Student: The target is a protein from uncultured bacterium plasmid pRGI00071.

Target sequence: MNDSKDKLNSLINFLLALDEEEIFKEITFIDGAEGKYFVSNRGRVLSLTRNTPHILKPFICGNTGNNKGYEYVSICGKDRKINRLVALAFLPNPDGKPLVDHIDEDKHNNNLSNLQWLTPSENIRKHYRKAKQEE

Starting minibinder sequence: MLNREVLLKIILDNAYDIFFELYEKALEKRKKGKISDEDFEEVLEIAKEFRRLLSEFEEAEKEGKPKKMLEIVKNIIEAAKRLSKLLERR

The two are predicted to dock like this:
């Protein structure tokens, strides 16, 4: 049985992936995830479930245009957008804005510094300004 | 909140548990005569190194030396890997 070998390889991979400035916050806003899942300011999701600690591999939803290109992980049986996990864990949202925007328009860039809460109105105005600049 | 130091401790705890399981397997093989004297002496050597590394980690933590802590955790995992490989050689 190579179970120990696989676990040790997972640990060394996780160790080598650590970043001095990366911090993880517990995901408290998903029922059943407490103490088991954490999201970082770099847009990575740590699992402390059953096996060794490891970073969840994101996947990209190939569905409709609204969800196209967003990165997801599966937590407690449901697919979760990573940008929303980061924003919910790290970004205050006193005005209750519903959208999490990628400031640089790169949906693969889920660093905390690249995320902001927007209203639909603000989101529309951002895209309008960008379209004018590209003319 | 889990910073790098906390994550290193989590990794260390996991490596310790894996090492303990492997060490118990080595003891079982010794009882059953399924490991040579030479290989078992290597098991004991690895265990001694593992204990030394744990002590060094505690010292590095008290001294606030995160680069040293990271290198020690790497060596702890490598010691466990050496034990795992030793037990696979039959």

Tutor: All structures and binding outcomes here are predictions, with no experimental measurements behind them.

Student: The first design is L7M+A15G. Binder L7 rests against target F14, L18 and F24, while A15, also in helix 1, grazes target L11. What happens?

Tutor: It comes out far behind in the prediction, so the starting sequence remains the parent, the best design so far. M7 keeps leucine's partners and adds target L46, and G15 still grazes L11. Those contacts don't explain the drop. Glycine may destabilize the helix, or flexible methionine may fit less snugly.

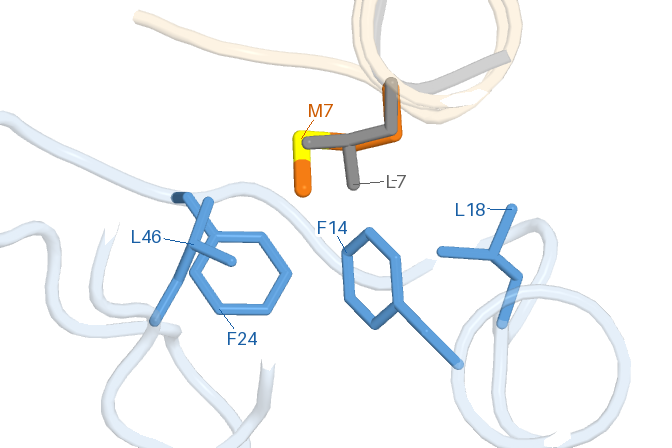
L7M is shown with target F14, L18, F24 and L46, the old side chain in gray, the new in orange and the target's residues in blue. In every panel, a dashed line is a polar contact in that particular model; the text counts only contacts that most of the models share.

Student: What about N14T+K74E? Binder N14 touches target L11, and K74 in helix 3 touches target L15.

Tutor: The modelled interface improves, and this becomes the parent. T14 keeps target L11 and adds T52, while E74 stays against L15. Threonine's methyl group may suit that partly nonpolar spot, though neither swap is tested alone.

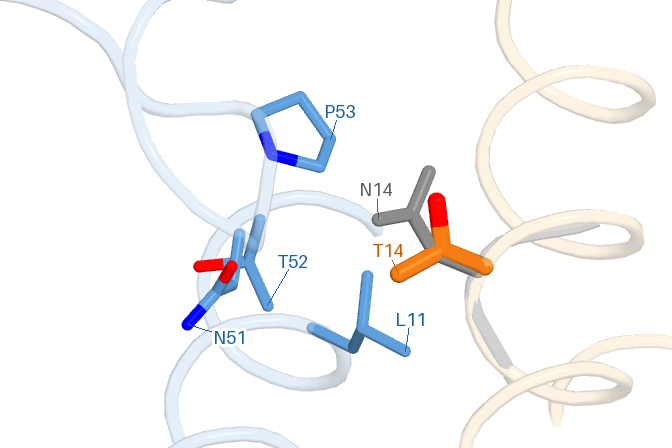
N14T is shown with target L11, N51, T52 and P53.

Student: And L70R+V73A in helix 3? L70 only brushes target L15, whereas V73 sits against it.

Tutor: This underperforms the parent in silico. A73 hardly reaches target L15, and R70 merely skims L15, L16 and L18. Binder R4 gains a salt bridge to target E20 but loses L18, and binder L7 loses target F14. Thinner hydrophobic packing is a likely cause.

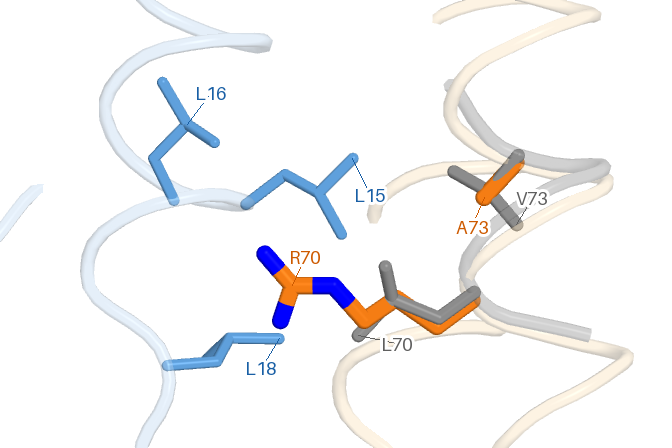
L70R+V73A is shown with target L15, L16 and L18.

Student: How does M1S+L7Q fare? M1, in the binder's opening loop, touches target I23, and L7 meets target F14, L18 and F24.

Tutor: It is predicted to weaken binding greatly. The binder cannot be placed reliably, so its new contacts are unknown. A polar glutamine facing a hydrophobic patch is the likelier culprit, but M1S may contribute.

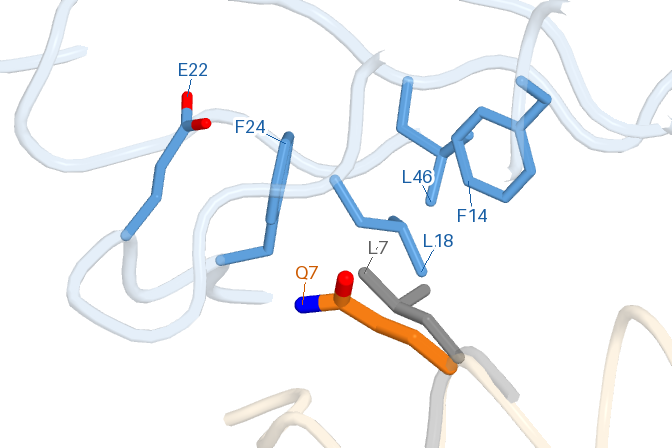
L7Q is shown with target F14, L18, E22, F24 and L46.

Student: What does L8S do? This helix 1 leucine leans on target L18.

Tutor: The modelled interface deteriorates sharply. S8 finds no lasting partner. Although binder I10 gains target L48, binder R4 and L7 both lose target L18, and L7 also loses F24. Leucine may brace its neighbors in a way that small, polar serine cannot.

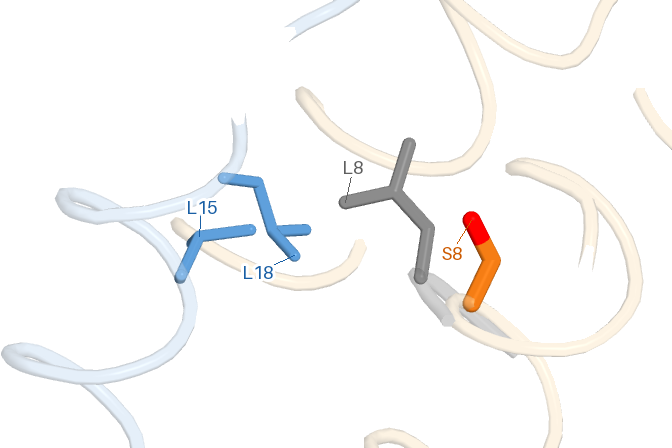
L8S is shown with target L15 and L18.

Student: And F20Q? Binder F20, in helix 1, has no consistent contact with the target.

Tutor: The prediction is about level, so the parent stays. Q20 doesn't engage the target either, though binder I10 picks up target L48. The position probably lies outside the interface.

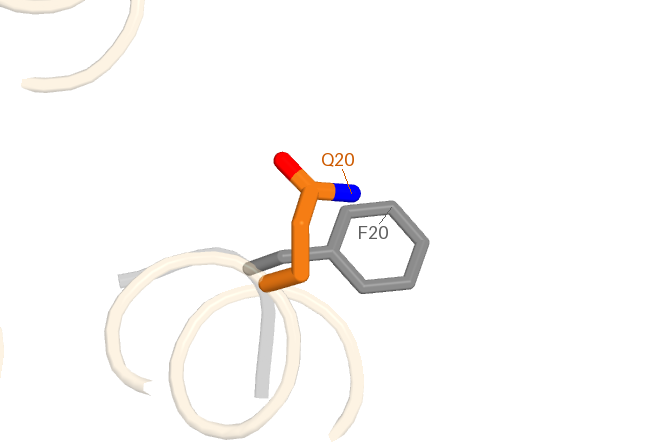
F20Q is shown with no target residue near enough to draw.

Student: What about I18W+E74L? Binder I18, in helix 1, lies against target K7 and L8, and E74 against target L15.

Tutor: It underperforms by a wide margin in silico, and no dependable bound arrangement emerges. Tryptophan may be too bulky to fit against the target helix, although its effect can't be separated from that of E74L.

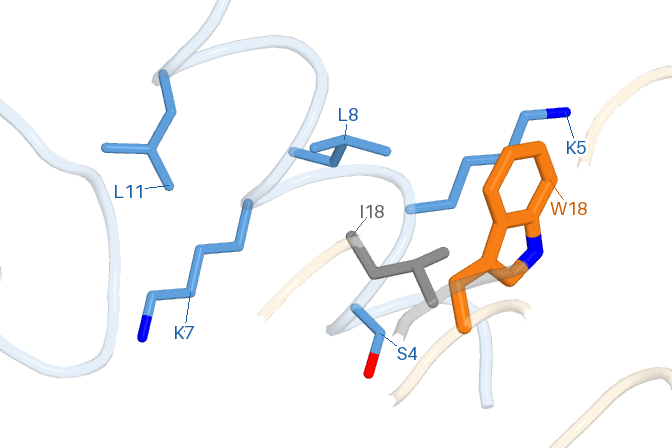
I18W is shown with target S4, K5, K7, L8 and L11.

Student: How about M1F+L2V? Binder M1 touches target I23, while L2 touches target F38 and forms a backbone-to-backbone hydrogen bond with F24.

Tutor: This comes out behind in the prediction. F1 reaches target I23 and K25, and V2 keeps the hydrogen bond and F38 while adding packing against F24. With those contacts intact, the reason for the decline is unclear.

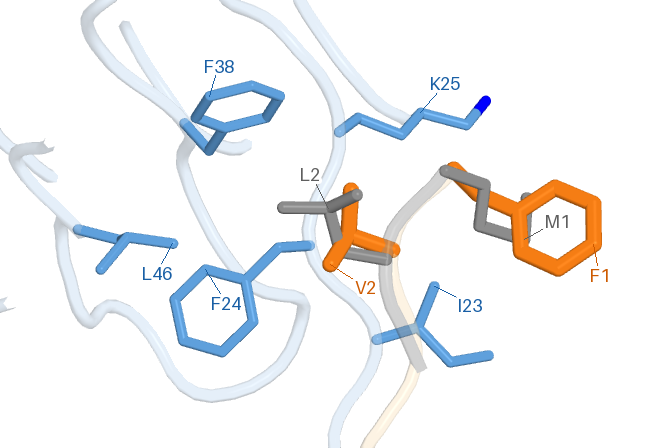
M1F+L2V is shown with target I23, F24, K25, F38 and L46.

Student: And M1E alone, replacing that same methionine beside target I23?

Tutor: Predicted binding is essentially unchanged, and the swap isn't kept. E1 still touches target I23, suggesting that this contact doesn't require methionine.

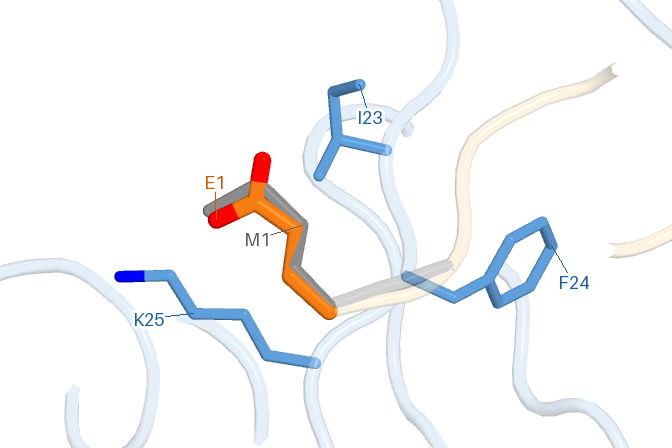
M1E is shown with target I23, F24 and K25.

Student: What does R4Y do? Binder R4, early in helix 1, lies against target L18 and E20.

Tutor: It outperforms the parent in silico and takes its place. Y4 spans target L18, D19 and E20, so its flat ring probably gives that loop a broad surface to rest on. Elsewhere, binder L70 gains target L15 and K81 gains target I12, while binder L7, L8 and E74 ease away from target F14, L18 and L15, respectively.

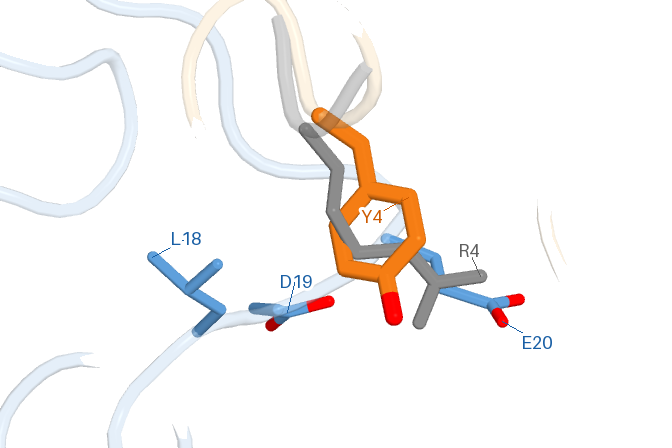
R4Y is shown with target L18, D19 and E20.

Student: Then Y4N, changing the tyrosine that spans target L18, D19 and E20?

Tutor: That falls far behind in the prediction. N4 retains only target E20. Binder T14 loses target P53 and L70 loses target L15, although binder L8 and E74 regain their contacts. Asparagine seems too short to cover the loop, since both arginine and tyrosine reach target L18.

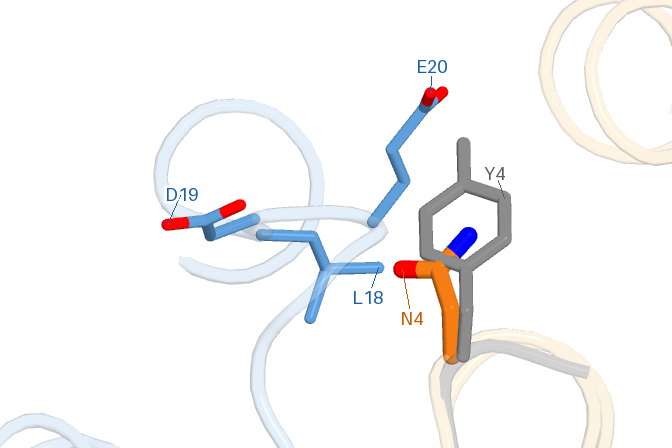
Y4N is shown with target L18, D19 and E20.

Student: What about A80W? This helix 3 alanine sits against target L8.

Tutor: The modelled interface deteriorates severely, leaving no trustworthy placement for the binder. Alanine probably lets the helices approach closely, and a large indole ring would hold them apart.

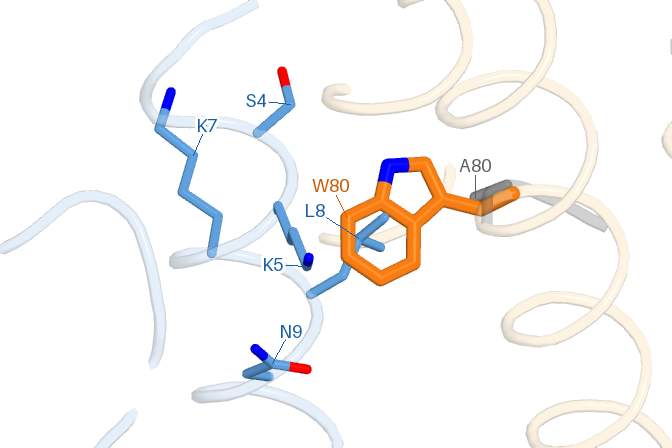
A80W is laid onto the earlier design's pose, with target S4, K5, K7, L8 and N9.

Student: And L7V? In this parent, binder L7 touches target L18 and F24.

Tutor: The swap is predicted to weaken binding. V7 touches target F14 and L18 but misses F24, which binder L2 now leans on. Among other shifts, binder I11 loses target L11, and E21 loses its salt bridge to target K7. Valine is hydrophobic too, so leucine's reach and shape appear to matter.

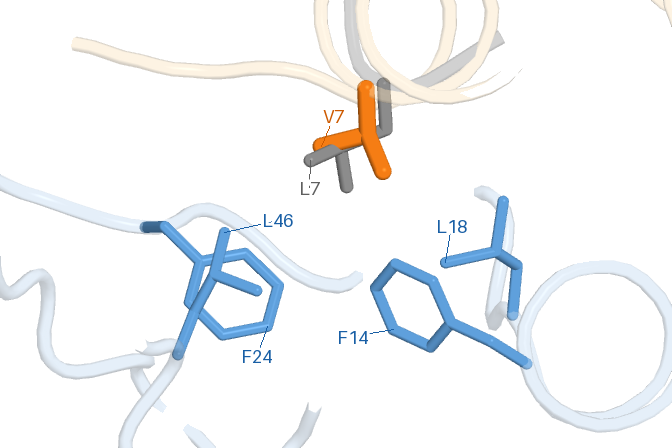
L7V is shown with target F14, L18, F24 and L46.

Student: How does K81A fare? Binder K81, in helix 3, lies across target L8 and I12.

Tutor: It roughly ties in silico, and the parent stands. A81 only grazes target L8, so the lysine's packing apparently contributes little.

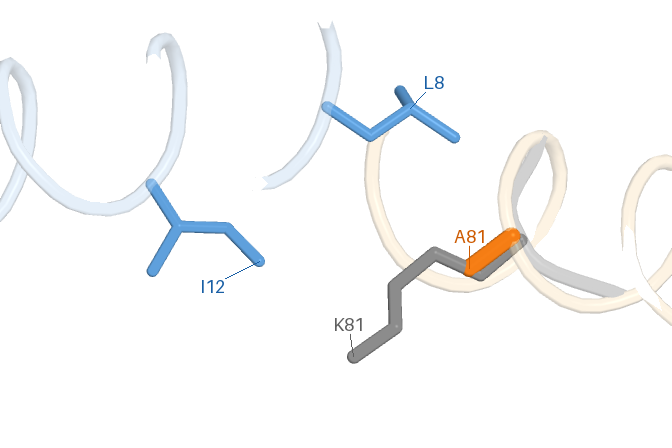
K81A is shown with target L8 and I12.

Student: What about Y4F+T14S? Y4 covers target L18, D19 and E20, and T14 meets target L11, T52 and P53.

Tutor: The pair comes out behind in the prediction. F4 keeps tyrosine's partners. S14 keeps target L11 and hydrogen-bonds to the backbone of N51, but gives up T52 and P53. Binder E21 also loses its salt bridge. The cost could come from removing threonine's methyl, tyrosine's hydroxyl or both.

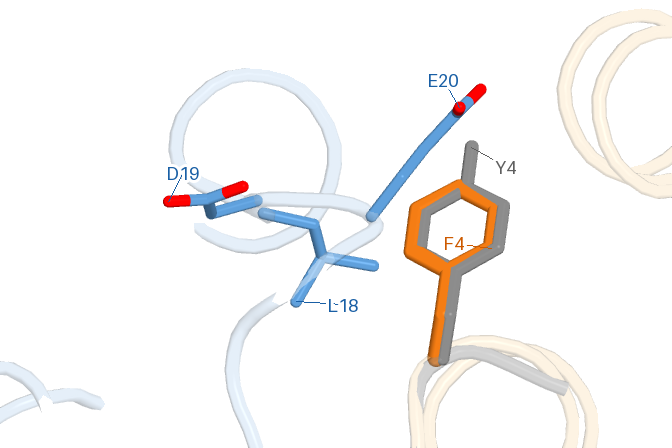
Y4F is shown with target L18, D19 and E20.

Student: And L8I+E21D? Binder L8 now just brushes target L15 and L18, while E21, further along helix 1, forms the salt bridge with target K7.

Tutor: This design underperforms in silico. I8 skims target L18, D21 has no stable partner, and helix 3 contacts shift. Aspartate may be too short for the bridge, and both new residues favor helices less than those they replace, so either swap could be responsible.

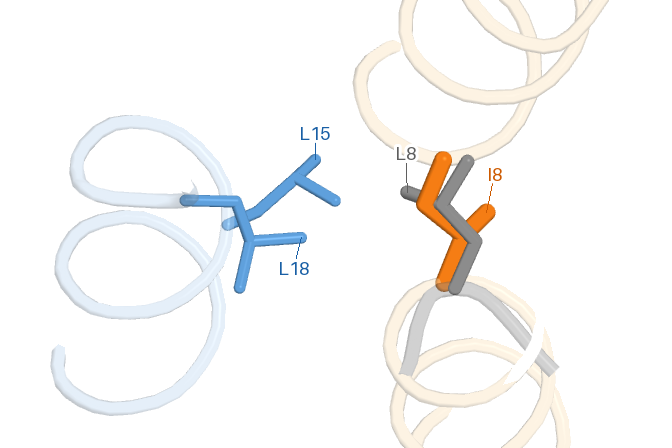
L8I is shown with target L15 and L18.

Student: What does I10M do? Binder I10, in helix 1, touches target P53.

Tutor: The prediction hardly moves, and the parent is retained. M10 keeps target P53 and also reaches L48, but that extra contact seems to offer no net benefit.

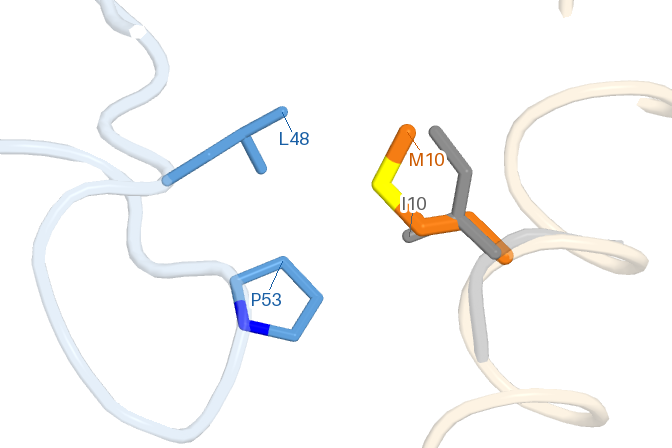
I10M is shown with target L48 and P53.

Student: Which design is best overall?

Tutor: The one carrying R4Y+N14T+K74E. It comes out far ahead of the start in the prediction, with a confidently modelled interface.

Final sequence: MLNYEVLLKIILDTAYDIFFELYEKALEKRKKGKISDEDFEEVLEIAKEFRRLLSEFEEAEKEGKPKKMLEIVENIIEAAKRLSKLLERR

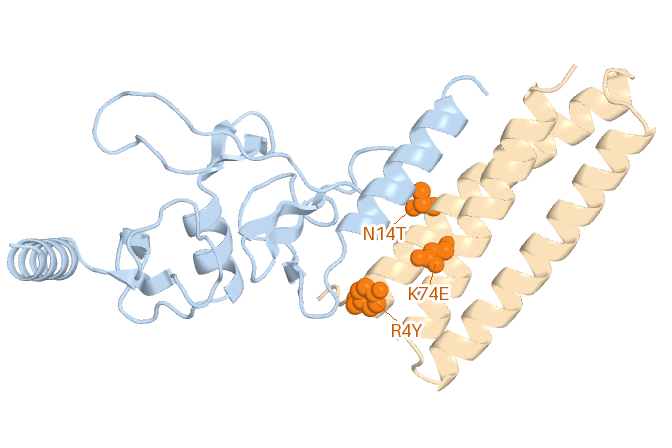
The final complex is shown with the target in pale blue, the binder in pale orange and the side chains of R4Y+N14T+K74E as orange spheres.

Student: So what does this target want from a binder?

Tutor: The predictions favor well-fitted hydrophobic side chains along target L8, L11, I12, F14, L15, L18 and F24. Binder L7, I11 and I18 supply them from helix 1, and L70, V73, I77 and A80 from helix 3, though I11 and I77 are never swapped. Leucine does best among the residues tried at binder positions 7 and 8, and position 80 appears to need something small.

Around that core, they favor tyrosine at binder position 4, against the target loop from L18 to E20. Paired swaps give weaker support for threonine at 14, near target T52 and P53, and glutamate at 21, opposite target K7. Binder L2 adds a backbone hydrogen bond to target F24. Binder positions 1, 10, 20 and 81 each tolerate the single swap tried.

The predictions argue against shortening binder residues 4 or 7, making 8 small and polar, or adding bulk at 80. Less certainly, they disfavor a polar residue at 7, glycine at 15, tryptophan at 18 and reduced hydrophobic cover at 70 and 73.